Mutating a minibinder against a Polyporales glutathione transferase

The target is a glutathione transferase from Polyporales: MSHGKHFTLYSNQGGPNGWKVVMVLEELGLSYETIYLDLYKEESKSPEFLKVNPNGRIPALIDHKNDDFVIWESDAIMLYLVDKYDTEHKISAAETNGKYHQLQWLFFQASGQGPYFGQAGWFKLFHPEKVPSAQQRYQKEILRVWGVLDSVLSKREWLVGDKCTIADLSFVPWDLTALKFLMTDYEGFSEETFQKDFPAVKRWHTAMMTREAVVKTWAVRNAANKA

The starting minibinder: SLNLSPAQRKELRERLEQLKEDVEDLKQFQKNNRKSGDDDGDGDDGGETEEEVKERVEERAKEYAKDQTKKIIKKVAEKQ

Co-folded model of the target and the binder:
């Protein structure tokens, strides 16, 4: 672990949640080294990694400038990083009520977006058997989540206050995954109907994808995929 | 159908190159769900071997590429 960087990030190239953490590290200009676990070899379940995260999942982060503090859960990691290192509140709420709205949206992302979008991925792409009714159930939940987001974002530019925060950024990896892979066979769904039915979500997602740190995050991901 | 303008041919090439990248992304995404390596990708491999999982990943990626290629061609051709 003696690479000289501020953080060690345990992640994998294809896992959406690890890229939430990279976006925050890049937004804050923090140095890090990523250890990419091989999930075909079940490295996230190894005795060594279970000492880092007893749940055996990525991402997990070690803060070498905080006595090797270990933290896991992607949204908890995002919150840890801004609470400790975002002193200018570039991507975090500064006011108490804003901090709780930020937390509200992080819990919605962690309980209502990621897990249910992940189930759509399981039934569509990963499950050995095809179960169309289950796949469609979770694809309909993707549409419902986007409906919630669009209703709020039709009246606001950002989820919390007047700027992009970790609340907004937390949705990016799973929204991108849903757009590229999870909804492509849902009847009536297309790039055009997404724009028509969810124009505020489309505007908001596009705005985040053009942020310098987010562009760099996806460049890092693309490079890691080629290695 | 195959009588694409030079602009349509350029757009088609660009979209197909992006599709190659998206296919690799899909393969990486599928790899992360073996035994729920990603905290939201709840996976149950049912005792499958590494080779069986790899075979399914490749098969699903080919189907995705085939379906997306058809959509890209249709979309580019409909721009008249």
């Amino acid at each position: 672990m003696s690479h000289g960087k501020h953080f060690t990030l345990y992640s994998n190239q294809g896992g959406p949640n690890g890229w939430k953490v990279v976006m925050v590290l890049e937004e804050l200009g923090l140095s890090y080294e990523t250890i990419y676990l091989d999930l075909y070899k079940e490295e996230s379940k190894s005795p060594e990694f279970l000492k880092v995260n007893p749940n055996g999942r990525i991402p997990a982060l070690i803060d070498h400038k905080n006595d090797d503090f270990v933290i896991w859960e992607s949204d908890a990691i995002m919150l840890y990083l801004v609470d400790k290192y975002d002193t200018e509140h570039k991507i975090s709420a500064a006011e108490t009520n804003g901090k709780y709205h930020q937390l509200q949206w992080l819990f919605f992302q962690a309980s209502g977006q990621g897990p249910y979008f992940g189930q759509a991925g399981w039934f569509k792409l990963f499950h050995p058997e095809k179960v169309p009714s289950a796949q469609q159930r979770y694809q309909k939940e993707i549409l419902r989540v986007w409906g919630v987001l669009d209703s709020v974002l039709s009246k606001r530019e950002w989820l919390v206050g007047d700027k992009c925060t970790i609340a907004d950024l937390s949705f990016v990896p799973w929204d991108l995954t849903a757009l590229k892979f999870l909804m492509t066979d849902y009847e009536g769904f297309s790039e055009e109907t997404f724009q028509k039915d969810f124009p505020a979500v489309k505007r908001w997602h596009t705005a985040m994808m053009t942020r310098e740190a987010v562009v760099k995050t996806w460049a890092v991901r693309n490079a890691a995929n080629k290695a | 159908s195959l009588n694409l303008s030079p602009a349509q041919r350029k757009e088609l090439r660009e979209r197909l190159e992006q599709l190659k990248e998206d296919v690799e992304d899909l393969k990486q995404f599928q790899k992360n769900n073996r035994k729920s390596g990603d905290d939201d990708g709840d996976g149950d491999d049912g005792g499958e071997t590494e080779e069986e999982v790899k075979e399914r990943v490749e098969e699903r990626a080919k189907e995705y590429a085939k379906d997306q290629t058809k959509k890209i061609i249709k979309k580019v051709a409909e721009k008249q």

All structures and outcomes here are computed predictions, with no laboratory measurement behind them.

1. The model suggests that Q30R+D38N lowers affinity. In helix 1, the binder's Q30 hydrogen-bonds to the target's L125 backbone and lies against F126; in a shifted pose, arginine meets L39 and Y40 instead. The binder's loop residue D38 hydrogen-bonds to the target's N17, a link the uncharged asparagine drops. Either loss could be responsible.

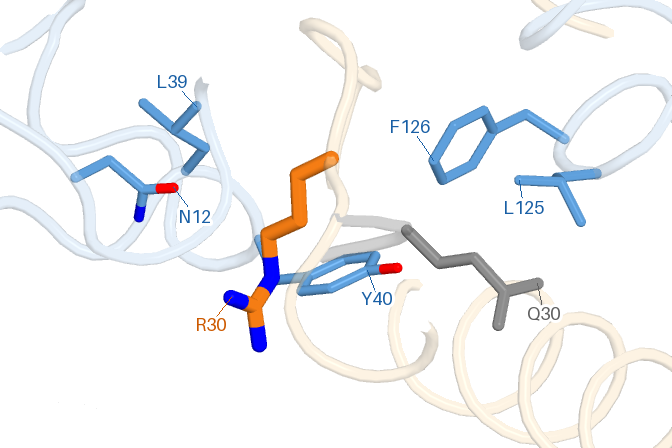
Q30R near target L39, Y40, L125 and F126, with the old side chain gray, the new one orange and target residues blue. Each close-up shows one of several predicted models, with close polar atoms joined by dashes; the discussion ignores those that don't recur across predictions.

2. Predicted affinity after V53I+Y64F, both in helix 2, is about unchanged. Isoleucine keeps the target's Y40 and adds F126. Phenylalanine, lacking a hydroxyl, gives up a hydrogen bond to the target's K180 backbone but keeps F181 and adds T184. These small trades may cancel, and the parent stays.

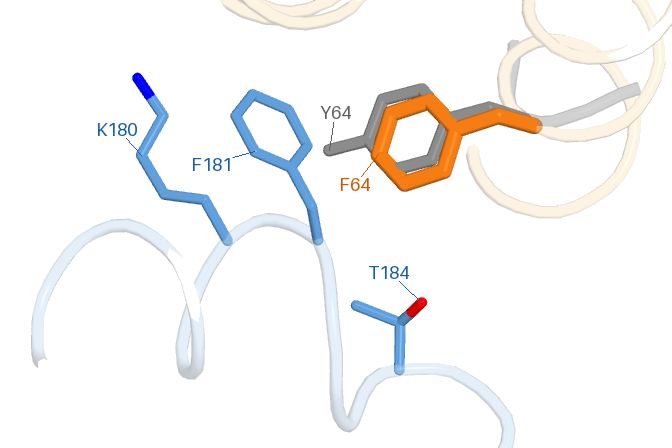
Y64F beside target K180, F181 and T184.

3. What Q30I+N32Q does to modelled binding is strengthen it. Isoleucine replaces a backbone hydrogen bond with nonpolar contact against the target's L125 and F126, a plausible fit for that greasy patch. As the pose shifts, the longer amide at binder position 32 leaves the target's G14 and G15 to hydrogen-bond with its D38 and the backbone of L39 and Y40. The pair shares the credit and is carried into the new parent.

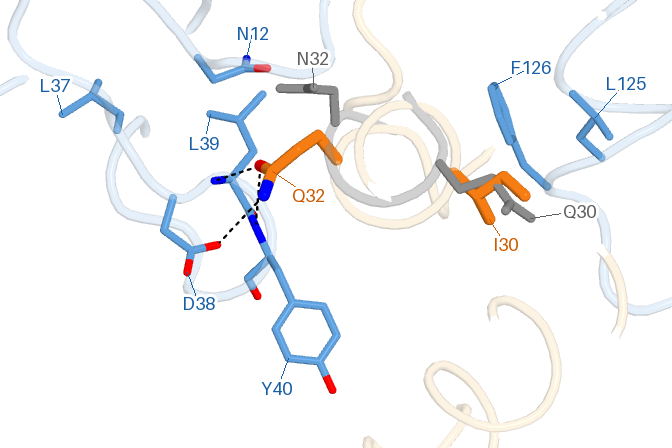
Q30I and N32Q among target N12, D38, L39, Y40, L125 and F126.

4. Consider Q32K+E50R, which is expected to worsen binding. Lysine lies against the target's N12 and G14 but makes none of glutamine's hydrogen bonds, a likely cost. In helix 2, arginine only grazes the target's Y40, on which the glutamate rested.

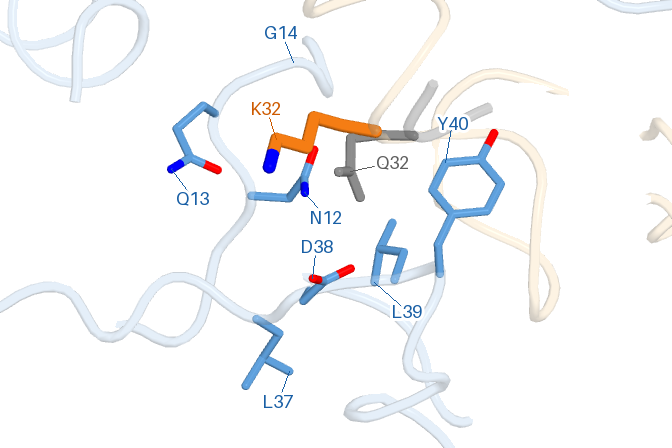
Q32K near target N12, G14, D38, L39 and Y40.

5. Set against the parent, R34L+D39F is predicted to bind better. Both sit in the binder's loop. Leucine keeps arginine's contact with the target's Y40. Position 39 changes more: aspartate hydrogen-bonds to the target's N17 and touches W174, whereas phenylalanine, in a shifted pose, settles among P16, G118, G121, F126 and W174. Burying a ring in this nonpolar pocket probably outweighs the salt bridge lost between binder D22 and target K180. Both mutations join the parent.

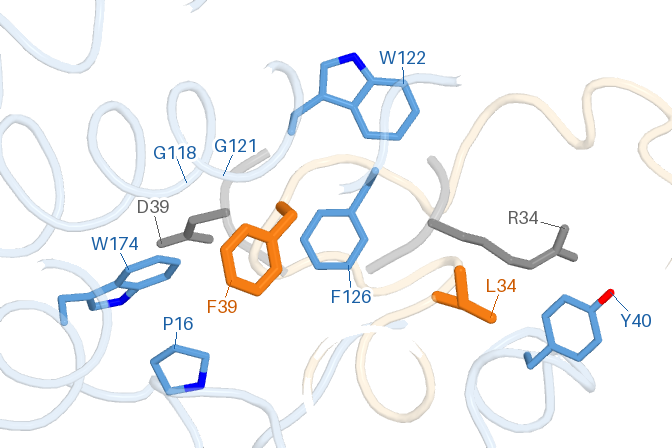
R34L and D39F with target P16, Y40, G118, G121, F126 and W174.

6. The model suggests that L34Q+D40G leaves affinity roughly where it was. Glutamine rests on the target's Y40 just as leucine does. Glycine forfeits a salt bridge to the target's R57 and a hydrogen bond to Q119, though binder D42 gains contact with R57, perhaps compensating. The parent is retained.

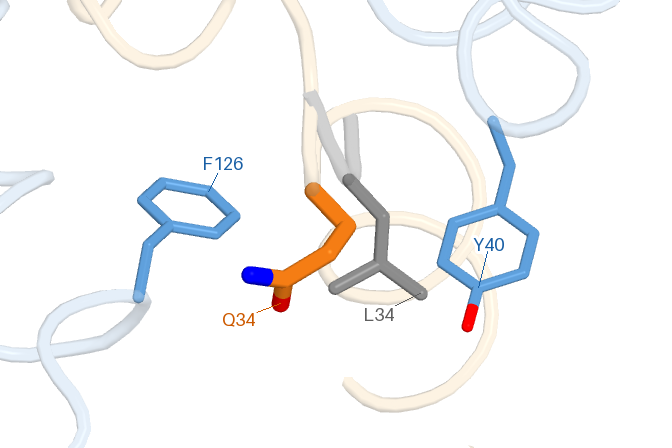
L34Q beside target Y40 and F126.

7. Computed affinity after D38Q+K75Y is reduced. The binder's D38 nestles against the target's P16, N17 and W174, hydrogen-bonding to both the side chain and backbone of N17. Glutamine keeps only part of this and reaches toward the target's I58 backbone. Tyrosine, in helix 2, cannot replace lysine's salt bridges to the target's E191 and E192, so both changes may hurt.

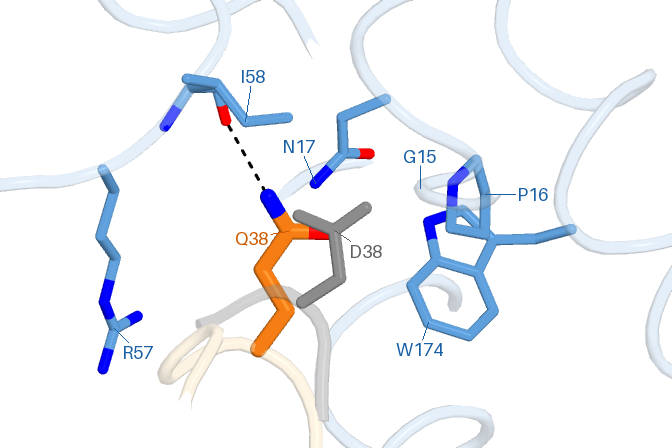
D38Q among target P16, N17, I58 and W174.

8. What D38Q+D40G does to predicted binding is weaken it. Glutamine now holds only the target's I58 backbone, and glycine again gives up the links to R57 and Q119. Since D40G is tolerated in round 6, suspicion falls on the loss of D38, whose short carboxylate seems well suited to accepting a backbone hydrogen bond.

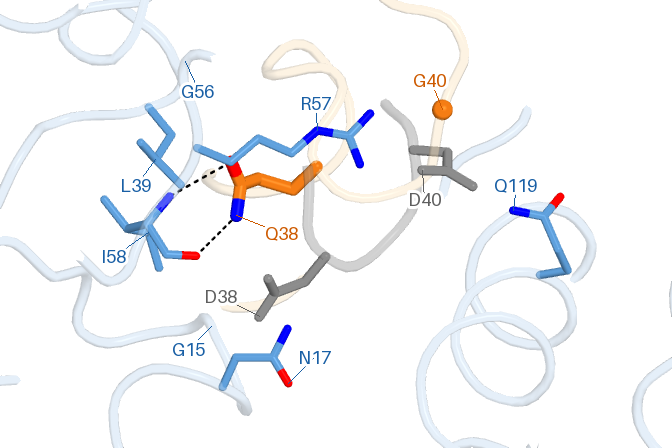
D38Q and D40G near target N17, R57, I58 and Q119.

9. Consider Q32N+F39D, which restores two starting residues and is expected to worsen binding. The pose moves, and aspartate leaves the aromatic pocket, merely brushing the target's R57. Asparagine lacks the hydrogen bonds that the parent's Q32 now makes to the target's N12 and N225. The round cannot separate these costs.

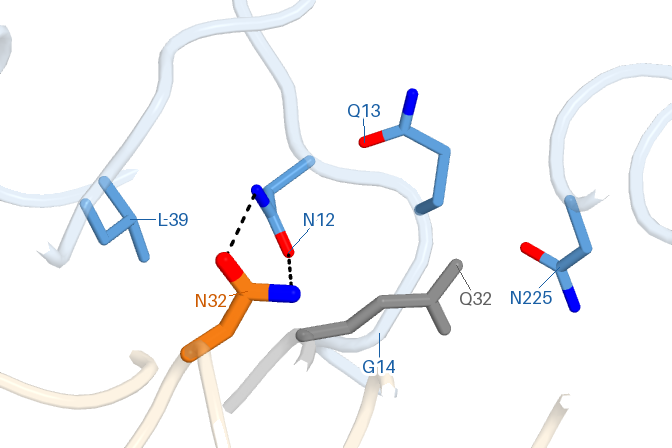
Q32N near target N12, Q13, G14, L39 and N225.

10. Compared with the parent, K35Y+E50Y is predicted to bind less well. At loop position 35, tyrosine keeps the target's Y40 but loses the salt bridge to E42, while position 50 stays marginal. Binder D38 also loses contacts with the target's P16 and N17, so the cost may be partly indirect.

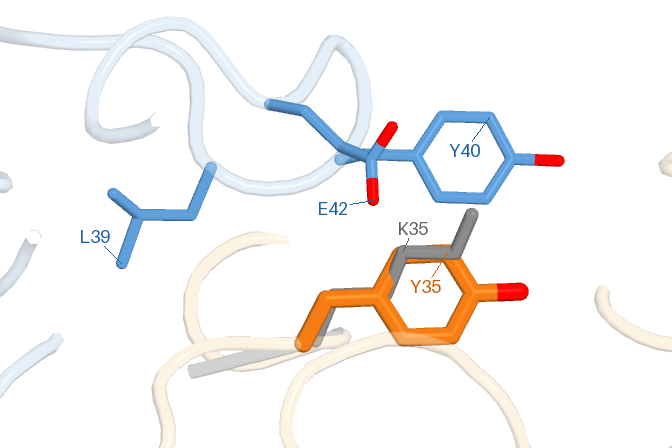
K35Y beside target L39, Y40 and E42.

11. The model suggests that S36T+G37Y leaves affinity about level. In the loop, threonine reaches the target's R57, and tyrosine exchanges glycine's backbone hydrogen bond to R57 for contact with G118, W122 and F126. Lost hydrogen bonds from binder Q28 and Q32 may offset the added burial. Neither mutation is kept.

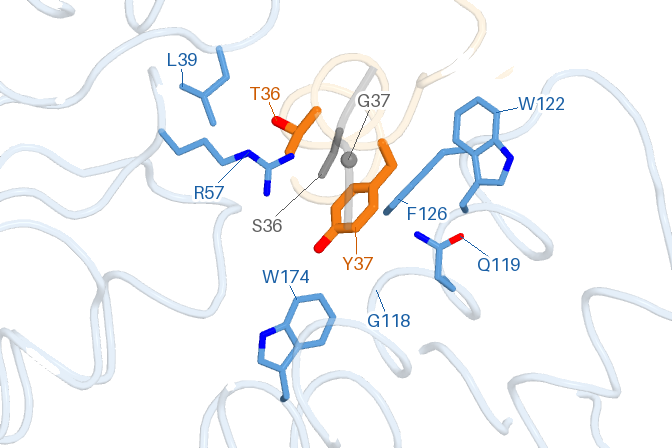
S36T and G37Y near target R57, G118, W122 and F126, with the old binder laid onto the new pose.

12. Modelled affinity after D38S+E50A is reduced. Serine, small and uncharged, finds no lasting partner where aspartate engages the target's P16, N17 and W174. Position 50 hardly reaches the target's Y40 before or after, making D38S the likelier cause.

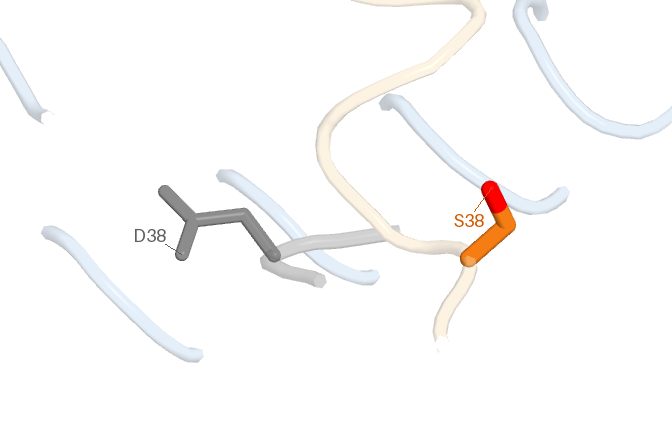
D38S, with the old binder laid onto the new pose and no target residue close enough to draw.

13. What K35R+D38H does to computed binding is weaken it. Arginine preserves the contact with the target's Y40 and the salt bridge to E42. The pose shifts, however, and histidine abandons the target's N17 and only skims K45, again pointing to position 38.

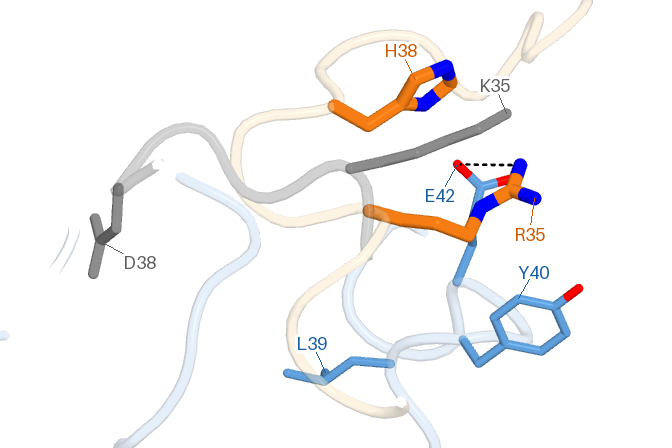
K35R and D38H with target L39, Y40 and E42, the old binder laid onto the new pose.

14. Consider the loop pair G41M+D42Q, which is expected to leave binding much as it is. Methionine gains contact with the target's Q119, while glutamine drops aspartate's salt bridges to K45 and R57. Binder D38 also loses contacts with the target's P16 and N17; the contacts do not explain why this costs so little here. The parent stands.

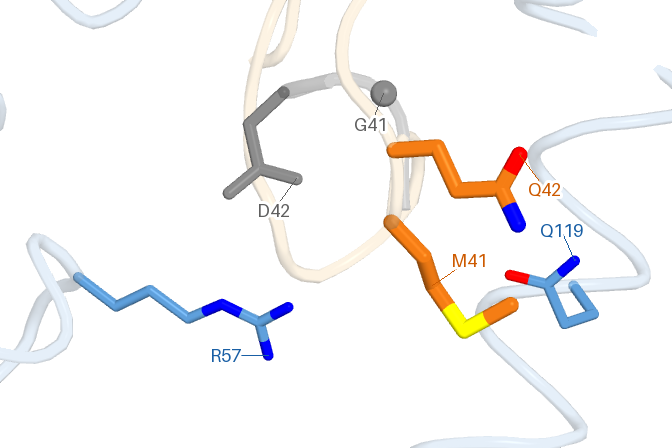
G41M and D42Q near target R57 and Q119, with the old binder laid onto the new pose.

15. Relative to the parent, D25K+F39R is predicted to bind far worse. In helix 1, lysine turns a marginal position into one that touches the target's F181 and hydrogen-bonds to N222. Arginine, though, loses all of phenylalanine's pocket contacts, and the pose shifts. A charged group is costly to bury among nonpolar residues, so the vacated pocket is the probable cause.

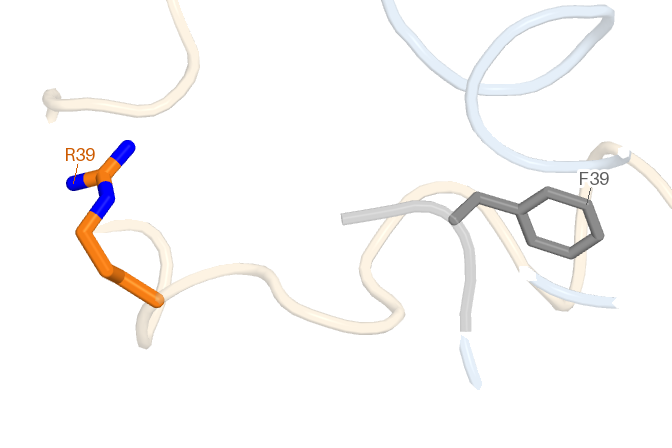
F39R, with the old binder laid onto the new pose and no target residue near enough to draw.

16. The model suggests that L26Y+I30M leaves affinity essentially where it was. Tyrosine keeps the target's L125 and F181, and methionine keeps L125 and F126. This face of helix 1 appears to accept hydrophobic side chains of various shapes. The parent is unchanged.

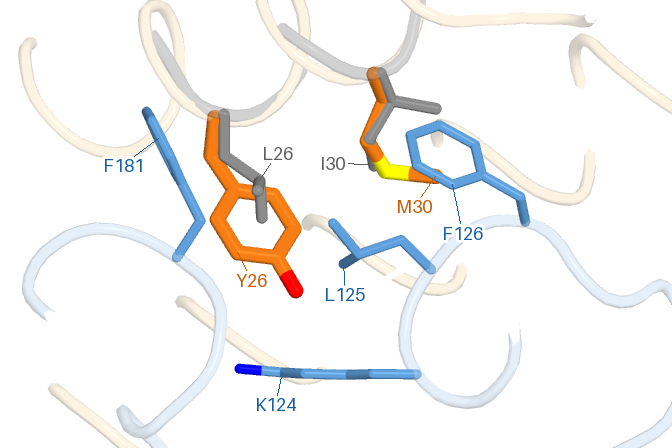
L26Y and I30M against target L125, F126 and F181.

17. Predicted affinity after D38Q+F39M is reduced. Glutamine trades the target's N17 for R57 and the I58 backbone. Methionine stays against the target's G118, F126 and W174 but misses P16 and G121, so incomplete filling may add to the cost.

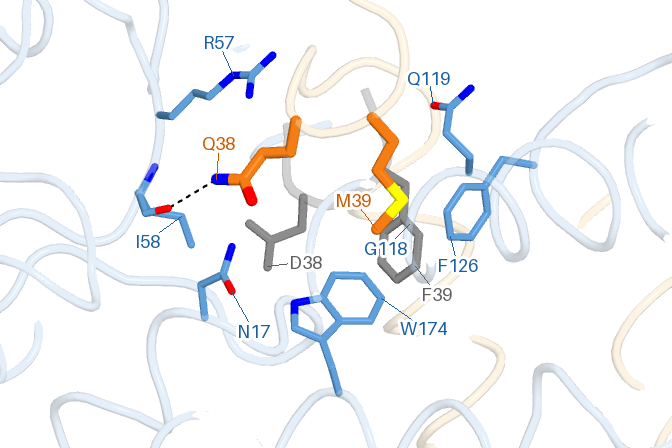
D38Q and F39M among target N17, R57, I58, G118, F126 and W174.

18. What F39I+Q68W does to modelled binding is weaken it. In helix 2, tryptophan rests on the target's T184 as glutamine does. Isoleucine, like methionine, reaches the target's G118, F126 and W174 but not P16 or G121, suggesting that the pocket prefers a broad, flat ring.

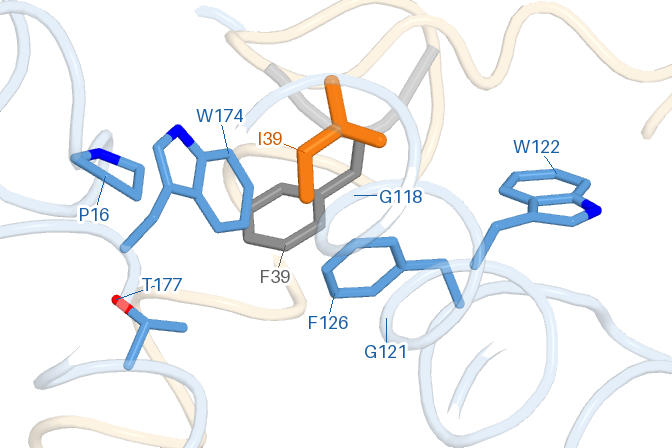
F39I among target P16, G118, G121, F126 and W174.

The best design is the parent from round 5, carrying Q30I+N32Q+R34L+D39F. It has a confidently modelled interface and is predicted to bind far better than the start: SLNLSPAQRKELRERLEQLKEDVEDLKQFIKQNLKSGDFDGDGDDGGETEEEVKERVEERAKEYAKDQTKKIIKKVAEKQ

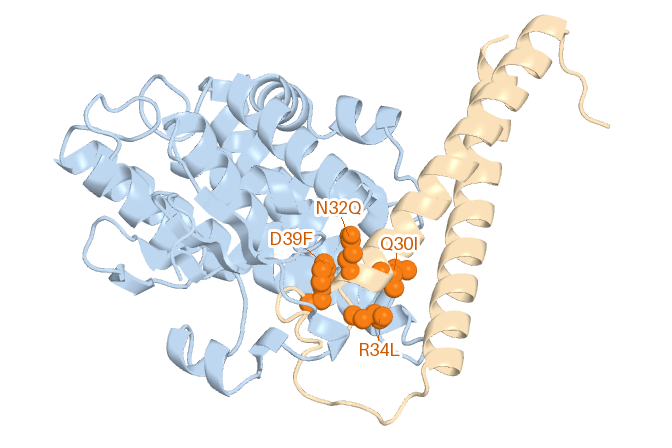
The final complex, with the target pale blue, the binder pale orange and side chains that differ from the start as orange spheres.

The predictions favor a binder that places phenylalanine at position 39, in the pocket lined by the target's P16, G118, G121, F126 and W174, with aspartate at 38 hydrogen-bonding to the target's N17. Every variant that replaces either fares worse, although each carries a second mutation. Along helix 1, they favor hydrophobic side chains at 26, 29 and 30 over the target's L125, F126 and F181, and a glutamine at 32 for hydrogen bonding. Positive charges at binder positions 35 and 75, opposite the target's E42 and E191/E192, seem worth keeping, while positions 34, 40 and 42 appear more forgiving. The changes to avoid are a charged or aliphatic residue in place of the ring at 39 and the loss of the short acidic side chain at 38.